Q: What is the target?

A: It is a response regulator transcription factor from Bacteroidota, and the binder is a 126-residue nanobody. The structures here are computed rather than measured, so every effect on binding is a prediction.

Q: The target sequence is: MTAQPKTVWVLDDHFLIAEAIGKILTDEVDYQYQAGFTQSAPLLEALRLQGAPDYLLLDINLNGEDGIALCKQLKKNWPALHIIMLTGLSQPAIIKNSLKNGASGFLLKNMQHAELIECLKQVGDGETYLHAPIEKVLLESSIPGKSGRSDFLPKLSRREKEVLDLIVKEYTTQEIADALFLSVNTVETHRASLLTKLGARNIAGLVRITLEKGLLDK

The starting nanobody is: QVQLQESGGGLVQAGGSLRLSCAASGNIFIIEEMGWYRQAPGKERELVASIKSGGSTRYADSVKGRFTISRDNAKNTVYLQMNSLKPEDTAVYYCAANVLTRGPEPGVIFKQDQYWGQGTQVTVSS

The predicted pose of the binder on its target:
Amino acid sequence: MTAQPKTVWVLDDHFLIAEAIGKILTDEVDYQYQAGFTQSAPLLEALRLQGAPDYLLLDINLNGEDGIALCKQLKKNWPALHIIMLTGLSQPAIIKNSLKNGASGFLLKNMQHAELIECLKQVGDGETYLHAPIEKVLLESSIPGKSGRSDFLPKLSRREKEVLDLIVKEYTTQEIADALFLSVNTVETHRASLLTKLGARNIAGLVRITLEKGLLDK
Amino acid sequence: QVQLQESGGGLVQAGGSLRLSCAASGNIFIIEEMGWYRQAPGKERELVASIKSGGSTRYADSVKGRFTISRDNAKNTVYLQMNSLKPEDTAVYYCAANVLTRGPEPGVIFKQDQYWGQGTQVTVSS
Repeated sequence: MTAQPKTVWVLDDHFLIAEAIGKILTDEVDYQYQAGFTQSAPLLEALRLQGAPDYLLLDINLNGEDGIALCKQLKKNWPALHIIMLTGLSQPAIIKNSLKNGASGFLLKNMQHAELIECLKQVGDGETYLHAPIEKVLLESSIPGKSGRSDFLPKLSRREKEVLDLIVKEYTTQEIADALFLSVNTVETHRASLLTKLGARNIAGLVRITLEKGLLDK
Repeated sequence: QVQLQESGGGLVQAGGSLRLSCAASGNIFIIEEMGWYRQAPGKERELVASIKSGGSTRYADSVKGRFTISRDNAKNTVYLQMNSLKPEDTAVYYCAANVLTRGPEPGVIFKQDQYWGQGTQVTVSS
């Protein structure tokens, strides 16, 4: 078997995430997927008894525990441990706080095989890895929001808000049309108008801006 | 907790063929790699062939082109097709697997471990 691969542990309360990571890593000669945990207590015990792996993939939302606080604790006690945060969807403040508390990388849980491997390689080389969608969110949040003269958003009509709400709820164009008693063409016109008015390039951007700016509050 | 069950060994004339099987059972999360080692009388145990879960293979130089390893992931079984057998292939053949096993401890999903079969004799007569 392969000698001296880099060791990887996982802490995530989702069994399927650990399984997906395992399928990626067990085909790789440079990495050894060594242990997986759903709770911090047995992870901490294993660290004390046998020492740290080269990498920990750490769920940011750990079943009622604060994964960022755990990241800070682990880096204090094991400074050489590379910690890569796993998330479903993150706000810029959460990303920034994770990096401040010692995270070496940040990945979406839906990462592809190549993205995980590139992350491990870059982090092992001493670099910080930000999965591209996360990096984009962080960069956009760094643009000054106080430049309201250039960032003024037009008011949305009631009908536009209704369409936007259903888009955020992941309705298809046909489902929106049915729910609001509109034609598919009319829904598509509203969607295009929303993309333009809110400065979004796609539906994911539309959803992000809507939630980030609270456009559907109340 | 994991058991490897070998079959398919026996006596064969030089130039003949055998097919070894090894099935893994037990508390398995993921099998990373399965393979075959052999030990001839008076010699050290050596790798014959191995296969990773994604299909990547390794072969000893002495068996390349004659032996083929394959894997049925649904059955957790590895096969070694041995063709053009030579008297120097005579050995006890051992199945080995690197396995992520499920831990019974609360809060533990898996831990890595290595398992071996009992061995099966292959004898190639001239």

Numbering each chain sequentially, without an antibody scheme, where do they meet?

A: The site spans a target helix, from F15 to D27, and a neighboring strand, from Q32 to F37, with a few residues beyond it. The nanobody's CDR1 and CDR2 loops meet the helix, while CDR3 runs along the strand.

Q: What does F110->Y, in the binder's CDR3, do?

A: Predicted binding is greatly reduced. In the parent, the best design so far, F110 lies against target V10, Y33, Q34, A35 and G36, and its backbone hydrogen-bonds to that of G36. The variant has no reliable pose, but this largely nonpolar spot may not accommodate an added hydroxyl.

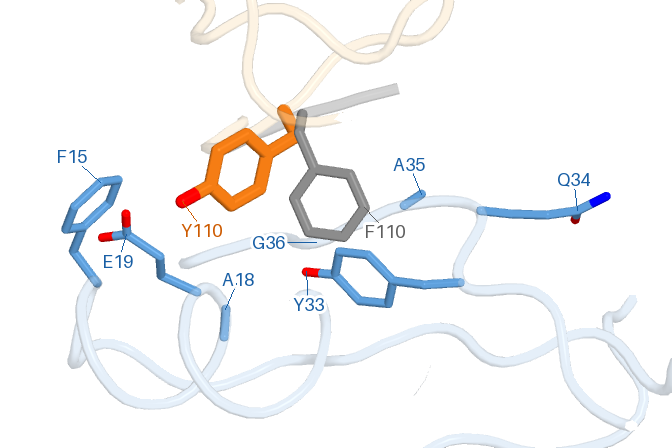
F110->Y near target Y33 to G36, with the old side chain gray, the new one orange and target residues blue. Each close-up shows one of several predicted models, with close polar atoms joined by dashes; the text counts only contacts that most of the models share.

Q: And K111->P, one residue along?

A: It comes out far behind in the prediction. Binder K111 only grazes target Q34, yet the variant cannot be placed with confidence. Both its neighbors pair with the target strand through their backbones, so proline's rigid ring may distort that stretch.

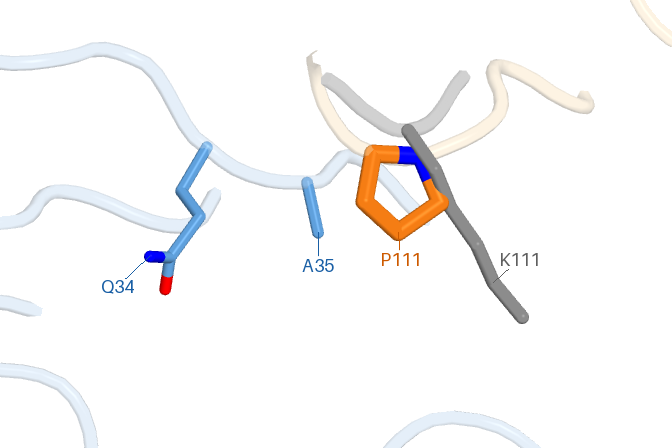
K111->P laid onto the parent's pose, beside target Q34 and A35.

Q: How does F110->I fare?

A: The substitution is predicted to be strongly deleterious, with no dependable pose. Isoleucine is hydrophobic, but being shorter and branched, it probably cannot reproduce the flat ring's fit against target V10 and the strand.

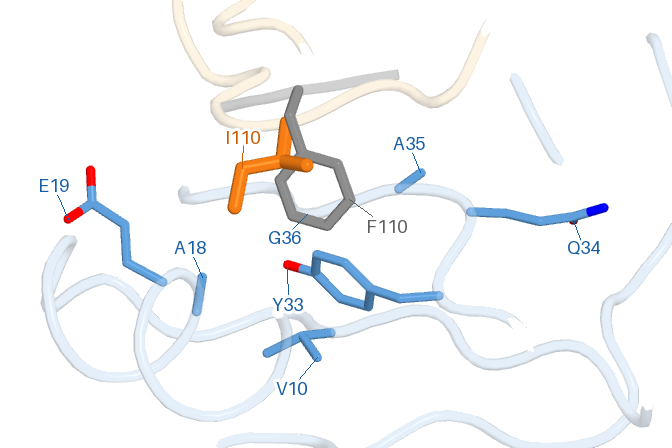
F110->I with target V10, A18, E19 and Y33 to G36.

Q: What about I109->E, also in CDR3?

A: Predicted binding is reduced. Binder I109 nestles among target F15, G36, F37 and T38 and shares a backbone hydrogen bond with G36. The variant's placement is uncertain, though burying a charge beside those aromatic residues is a likely cost.

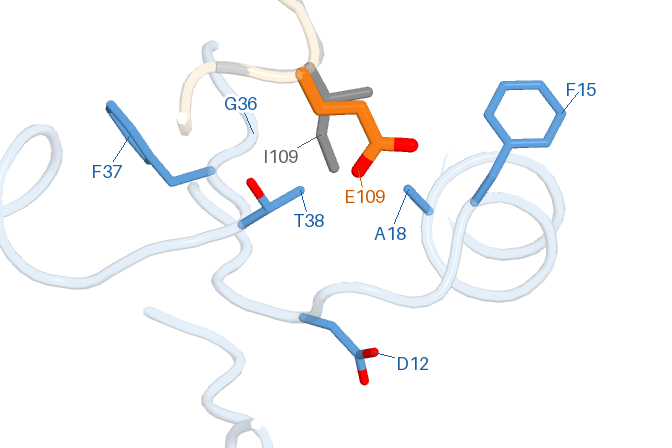
I109->E among target D12, F15 and G36 to T38.

Q: What happens with L100->F, earlier in that loop?

A: This variant falls far behind in the prediction. Binder L100 rests on target Y33, and with phenylalanine no convincing pose emerges. Aromatic rings can stack well, but the space here may suit only something leucine's size.

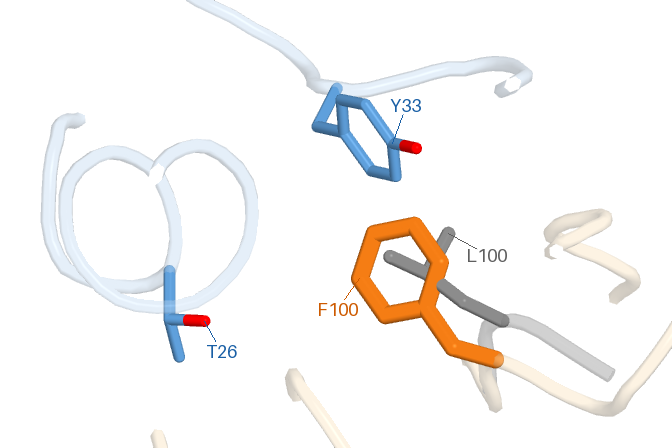
L100->F beside target T26 and Y33.

Q: And K52->D, in CDR2?

A: Predicted binding is sharply reduced. Binder K52 donates a hydrogen bond to the backbone of target T26 and lies against D27. The variant has no trustworthy pose to inspect, but aspartate cannot donate that bond and is probably repelled by target D27 and E28.

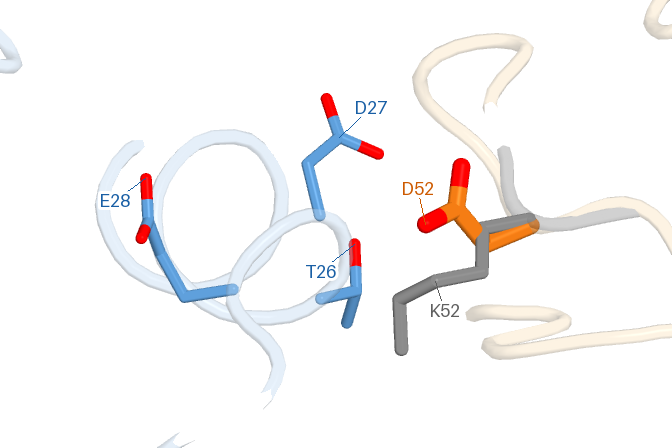
K52->D laid onto the parent's pose, near target T26, D27 and E28.

Q: Back in CDR3, what does K111->R do?

A: It comes out ahead in the prediction and becomes the parent. Where lysine brushes only target Q34, arginine also reaches lightly to A35, F37 and A46, although binder Q112 loses its packing against target Q32. The broader side chain may cover more surface, but such faint contacts explain little.

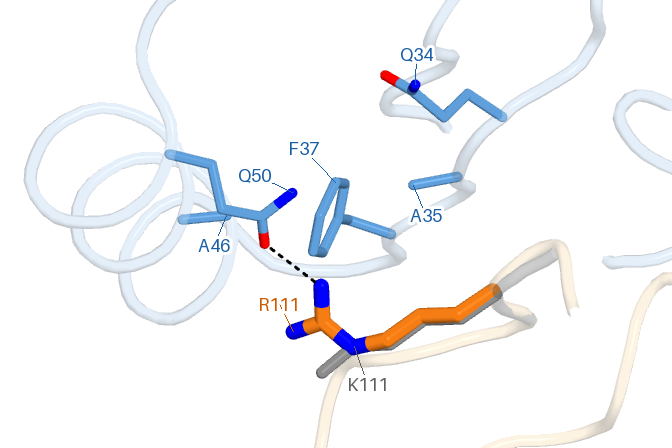
K111->R with target Q34, A35, F37, A46 and Q50.

Q: On that parent, what about the adjacent Q112->R?

A: Predicted binding is improved, and the substitution is carried forward. Glutamine's hydrogen bond to target Q32 gives way to arginine packing along that residue, while the packing and backbone hydrogen bond with Q34 remain. A long side chain lying across both target glutamines seems worth more than the lost bond.

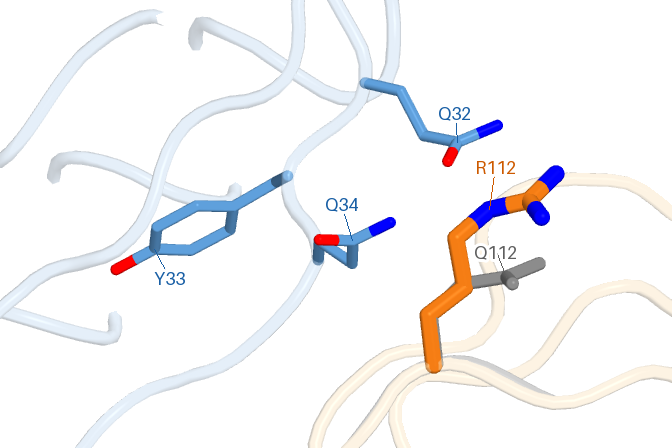
Q112->R beside target Q32, Y33 and Q34.

Q: How does P106->W, in CDR3, compare?

A: It is predicted to be highly deleterious. Proline just skims target P42, and tryptophan just skims Q39 and P42, so the contacts do not account for the drop. Proline may help shape the loop as it approaches the strand.

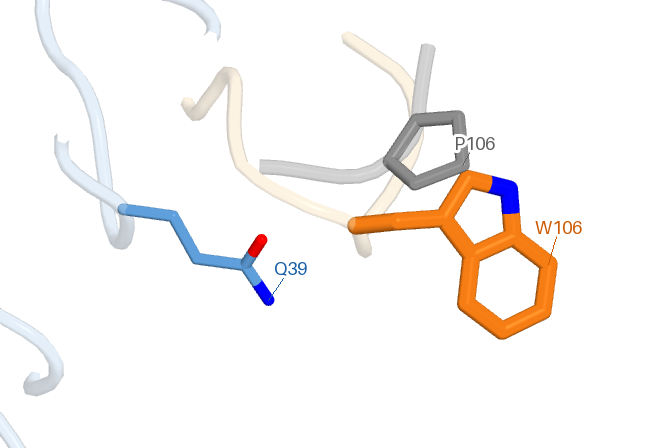
P106->W near target Q39.

Q: What does K52->R do in CDR2?

A: It is predicted to be beneficial and joins R111 and R112 in the parent. By this stage, lysine makes only glancing contact with target T26 through V29. Arginine hydrogen-bonds to the T26 backbone and settles against V29, and binder S53 gains its own bond to that backbone. A long, positive hydrogen-bond donor plausibly suits this acidic helix end.

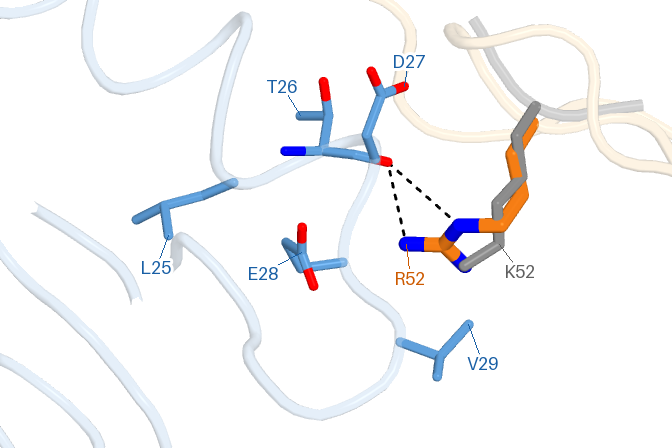
K52->R with target L25 through V29.

Q: And R111->L, in CDR3?

A: Predicted binding is essentially unchanged, so the parent keeps arginine. Leucine retains light contact with target Q34 and A35 but not F37, A46 or Q50, and binder S53 loses its bond to the target T26 backbone. Neither the positive charge nor the extra reach appears essential here.

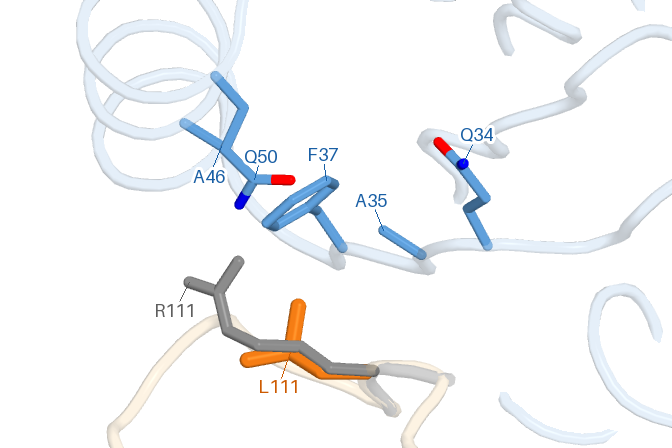
R111->L with target Q34, A35, F37, A46 and Q50.

Q: What about R112->P?

A: The variant comes out far behind in the prediction. Proline still touches target Q34 but loses the backbone hydrogen bond to it, along with the packing against Q32. Having no amide hydrogen, it probably interrupts the strand pairing. CDR2 loosens too: R52 leaves target V29, and S53 loses its bonds to target D27 and the T26 backbone.

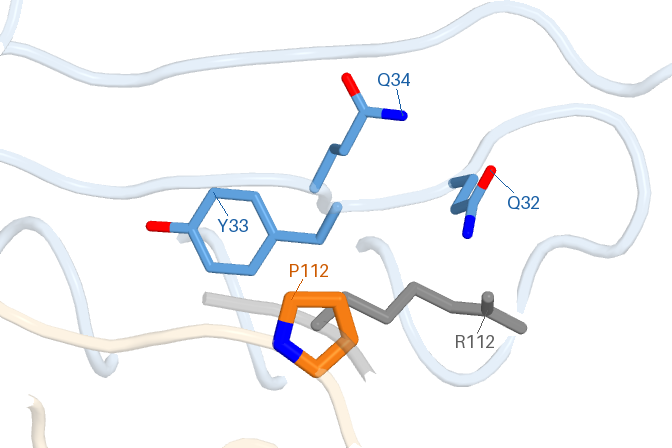
R112->P beside target Q32, Y33 and Q34.

Q: And R112->K?

A: Predicted binding is reduced. Lysine preserves the packing and backbone bond with target Q34 but no longer lies against Q32, and binder S53 loses its bond to the target T26 backbone. Since the charge is the same, arginine's length and flat end are the likelier advantage.

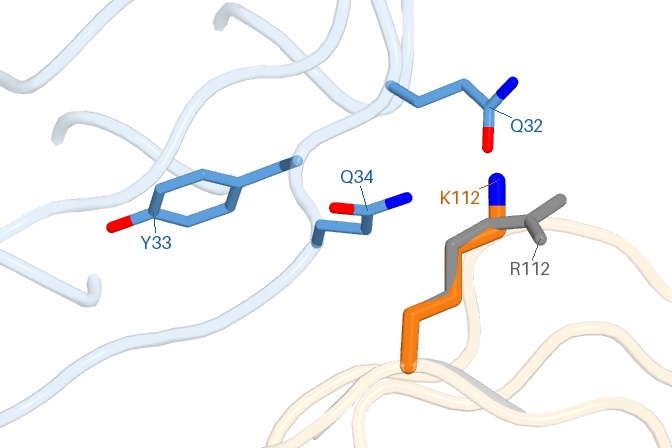
R112->K beside target Q32, Y33 and Q34.

Q: How does G107->Y, also in CDR3, turn out?

A: It is predicted to be deleterious. Tyrosine keeps glycine's backbone pairing with target T38, adds a further backbone hydrogen bond to that residue, and leans on Q39 and P42. Those gains do not explain the result; perhaps the loop needs a conformation that glycine adopts more easily.

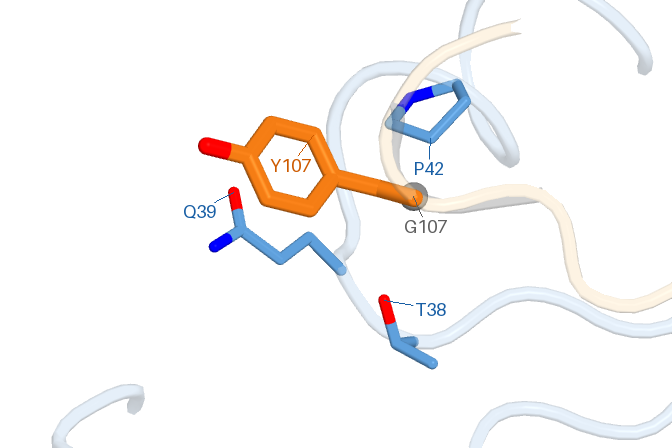
G107->Y with target T38, Q39 and P42.

Q: What does F110->Q do?

A: Predicted binding is severely reduced. The parent's F110 lies along target Y33 to G36, whereas the variant finds no reliable pose. Glutamine is polar and flexible, and together with tyrosine and isoleucine it suggests that this spot needs both a ring's shape and a wholly nonpolar side chain.

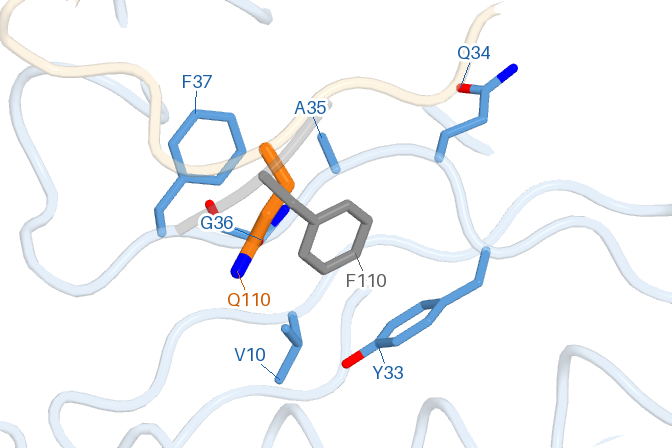
F110->Q laid onto the parent's pose, with target V10 and Y33 to F37.

Q: And L100->R?

A: It lands far behind in the prediction. Arginine maintains the contact with target Y33 and adds a hydrogen bond to T26. In CDR1, however, F29 comes away from target A18 and E19, and I30 from target G22. As with phenylalanine, a larger residue may not fit here, in this case prying CDR1 off the helix.

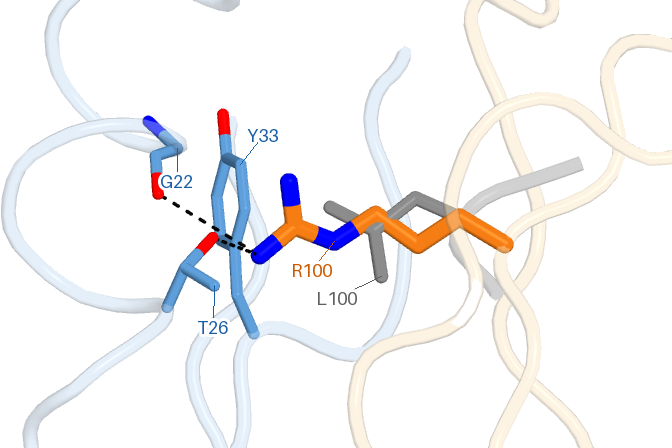
L100->R with target G22, T26 and Y33.

Q: What about R112->N?

A: The substitution is predicted to be strongly deleterious. Asparagine holds no lasting contact with the target, giving up the packing against Q32 and Q34 and even the backbone bond to Q34. It is probably too short to span the glutamines, and may be less comfortable in an extended strand.

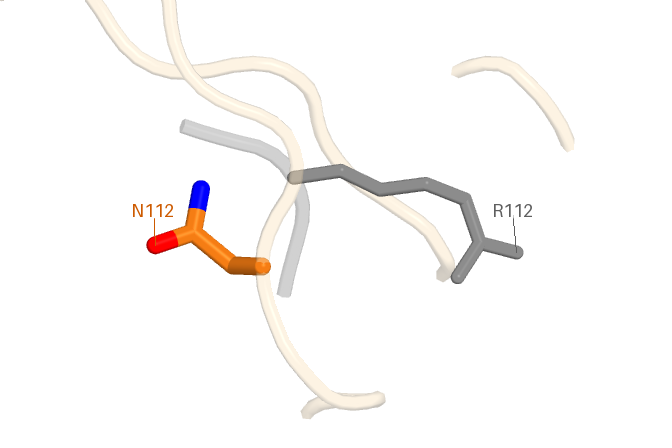
R112->N with the parent laid onto the variant's pose and no target residue near enough to draw.

Q: Which design is best overall?

A: The one carrying K52->R, K111->R and Q112->R, which comes out far ahead of the start in the prediction and has a confidently modeled interface. Its sequence is: QVQLQESGGGLVQAGGSLRLSCAASGNIFIIEEMGWYRQAPGKERELVASIRSGGSTRYADSVKGRFTISRDNAKNTVYLQMNSLKPEDTAVYYCAANVLTRGPEPGVIFRRDQYWGQGTQVTVSS

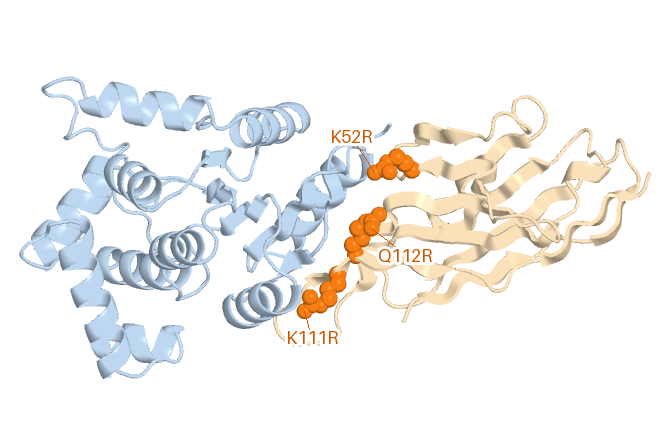
The whole final complex, with the target pale blue, the binder pale orange and the substituted side chains R52, R111 and R112 as orange spheres.

Q: So what does this target want from a binder?

A: The predictions favor a CDR3 whose backbone pairs with target Q34, G36 and T38, carrying closely fitted nonpolar side chains: phenylalanine at 110, isoleucine at 109 and leucine at 100. They favor arginine at binder 112, lying across target Q32 and Q34, and at binder 52, bonding to the helix end at target T26, while CDR1 stays against the helix. Binder 111 accepts arginine or leucine about equally.

On the binder, they disfavor proline at 111 or 112, shorter side chains at 112, acidic residues at 52 or 109, extra bulk at 100, and even a close substitute for F110. They also prefer P106 and G107 to large aromatic residues, even where those add contacts.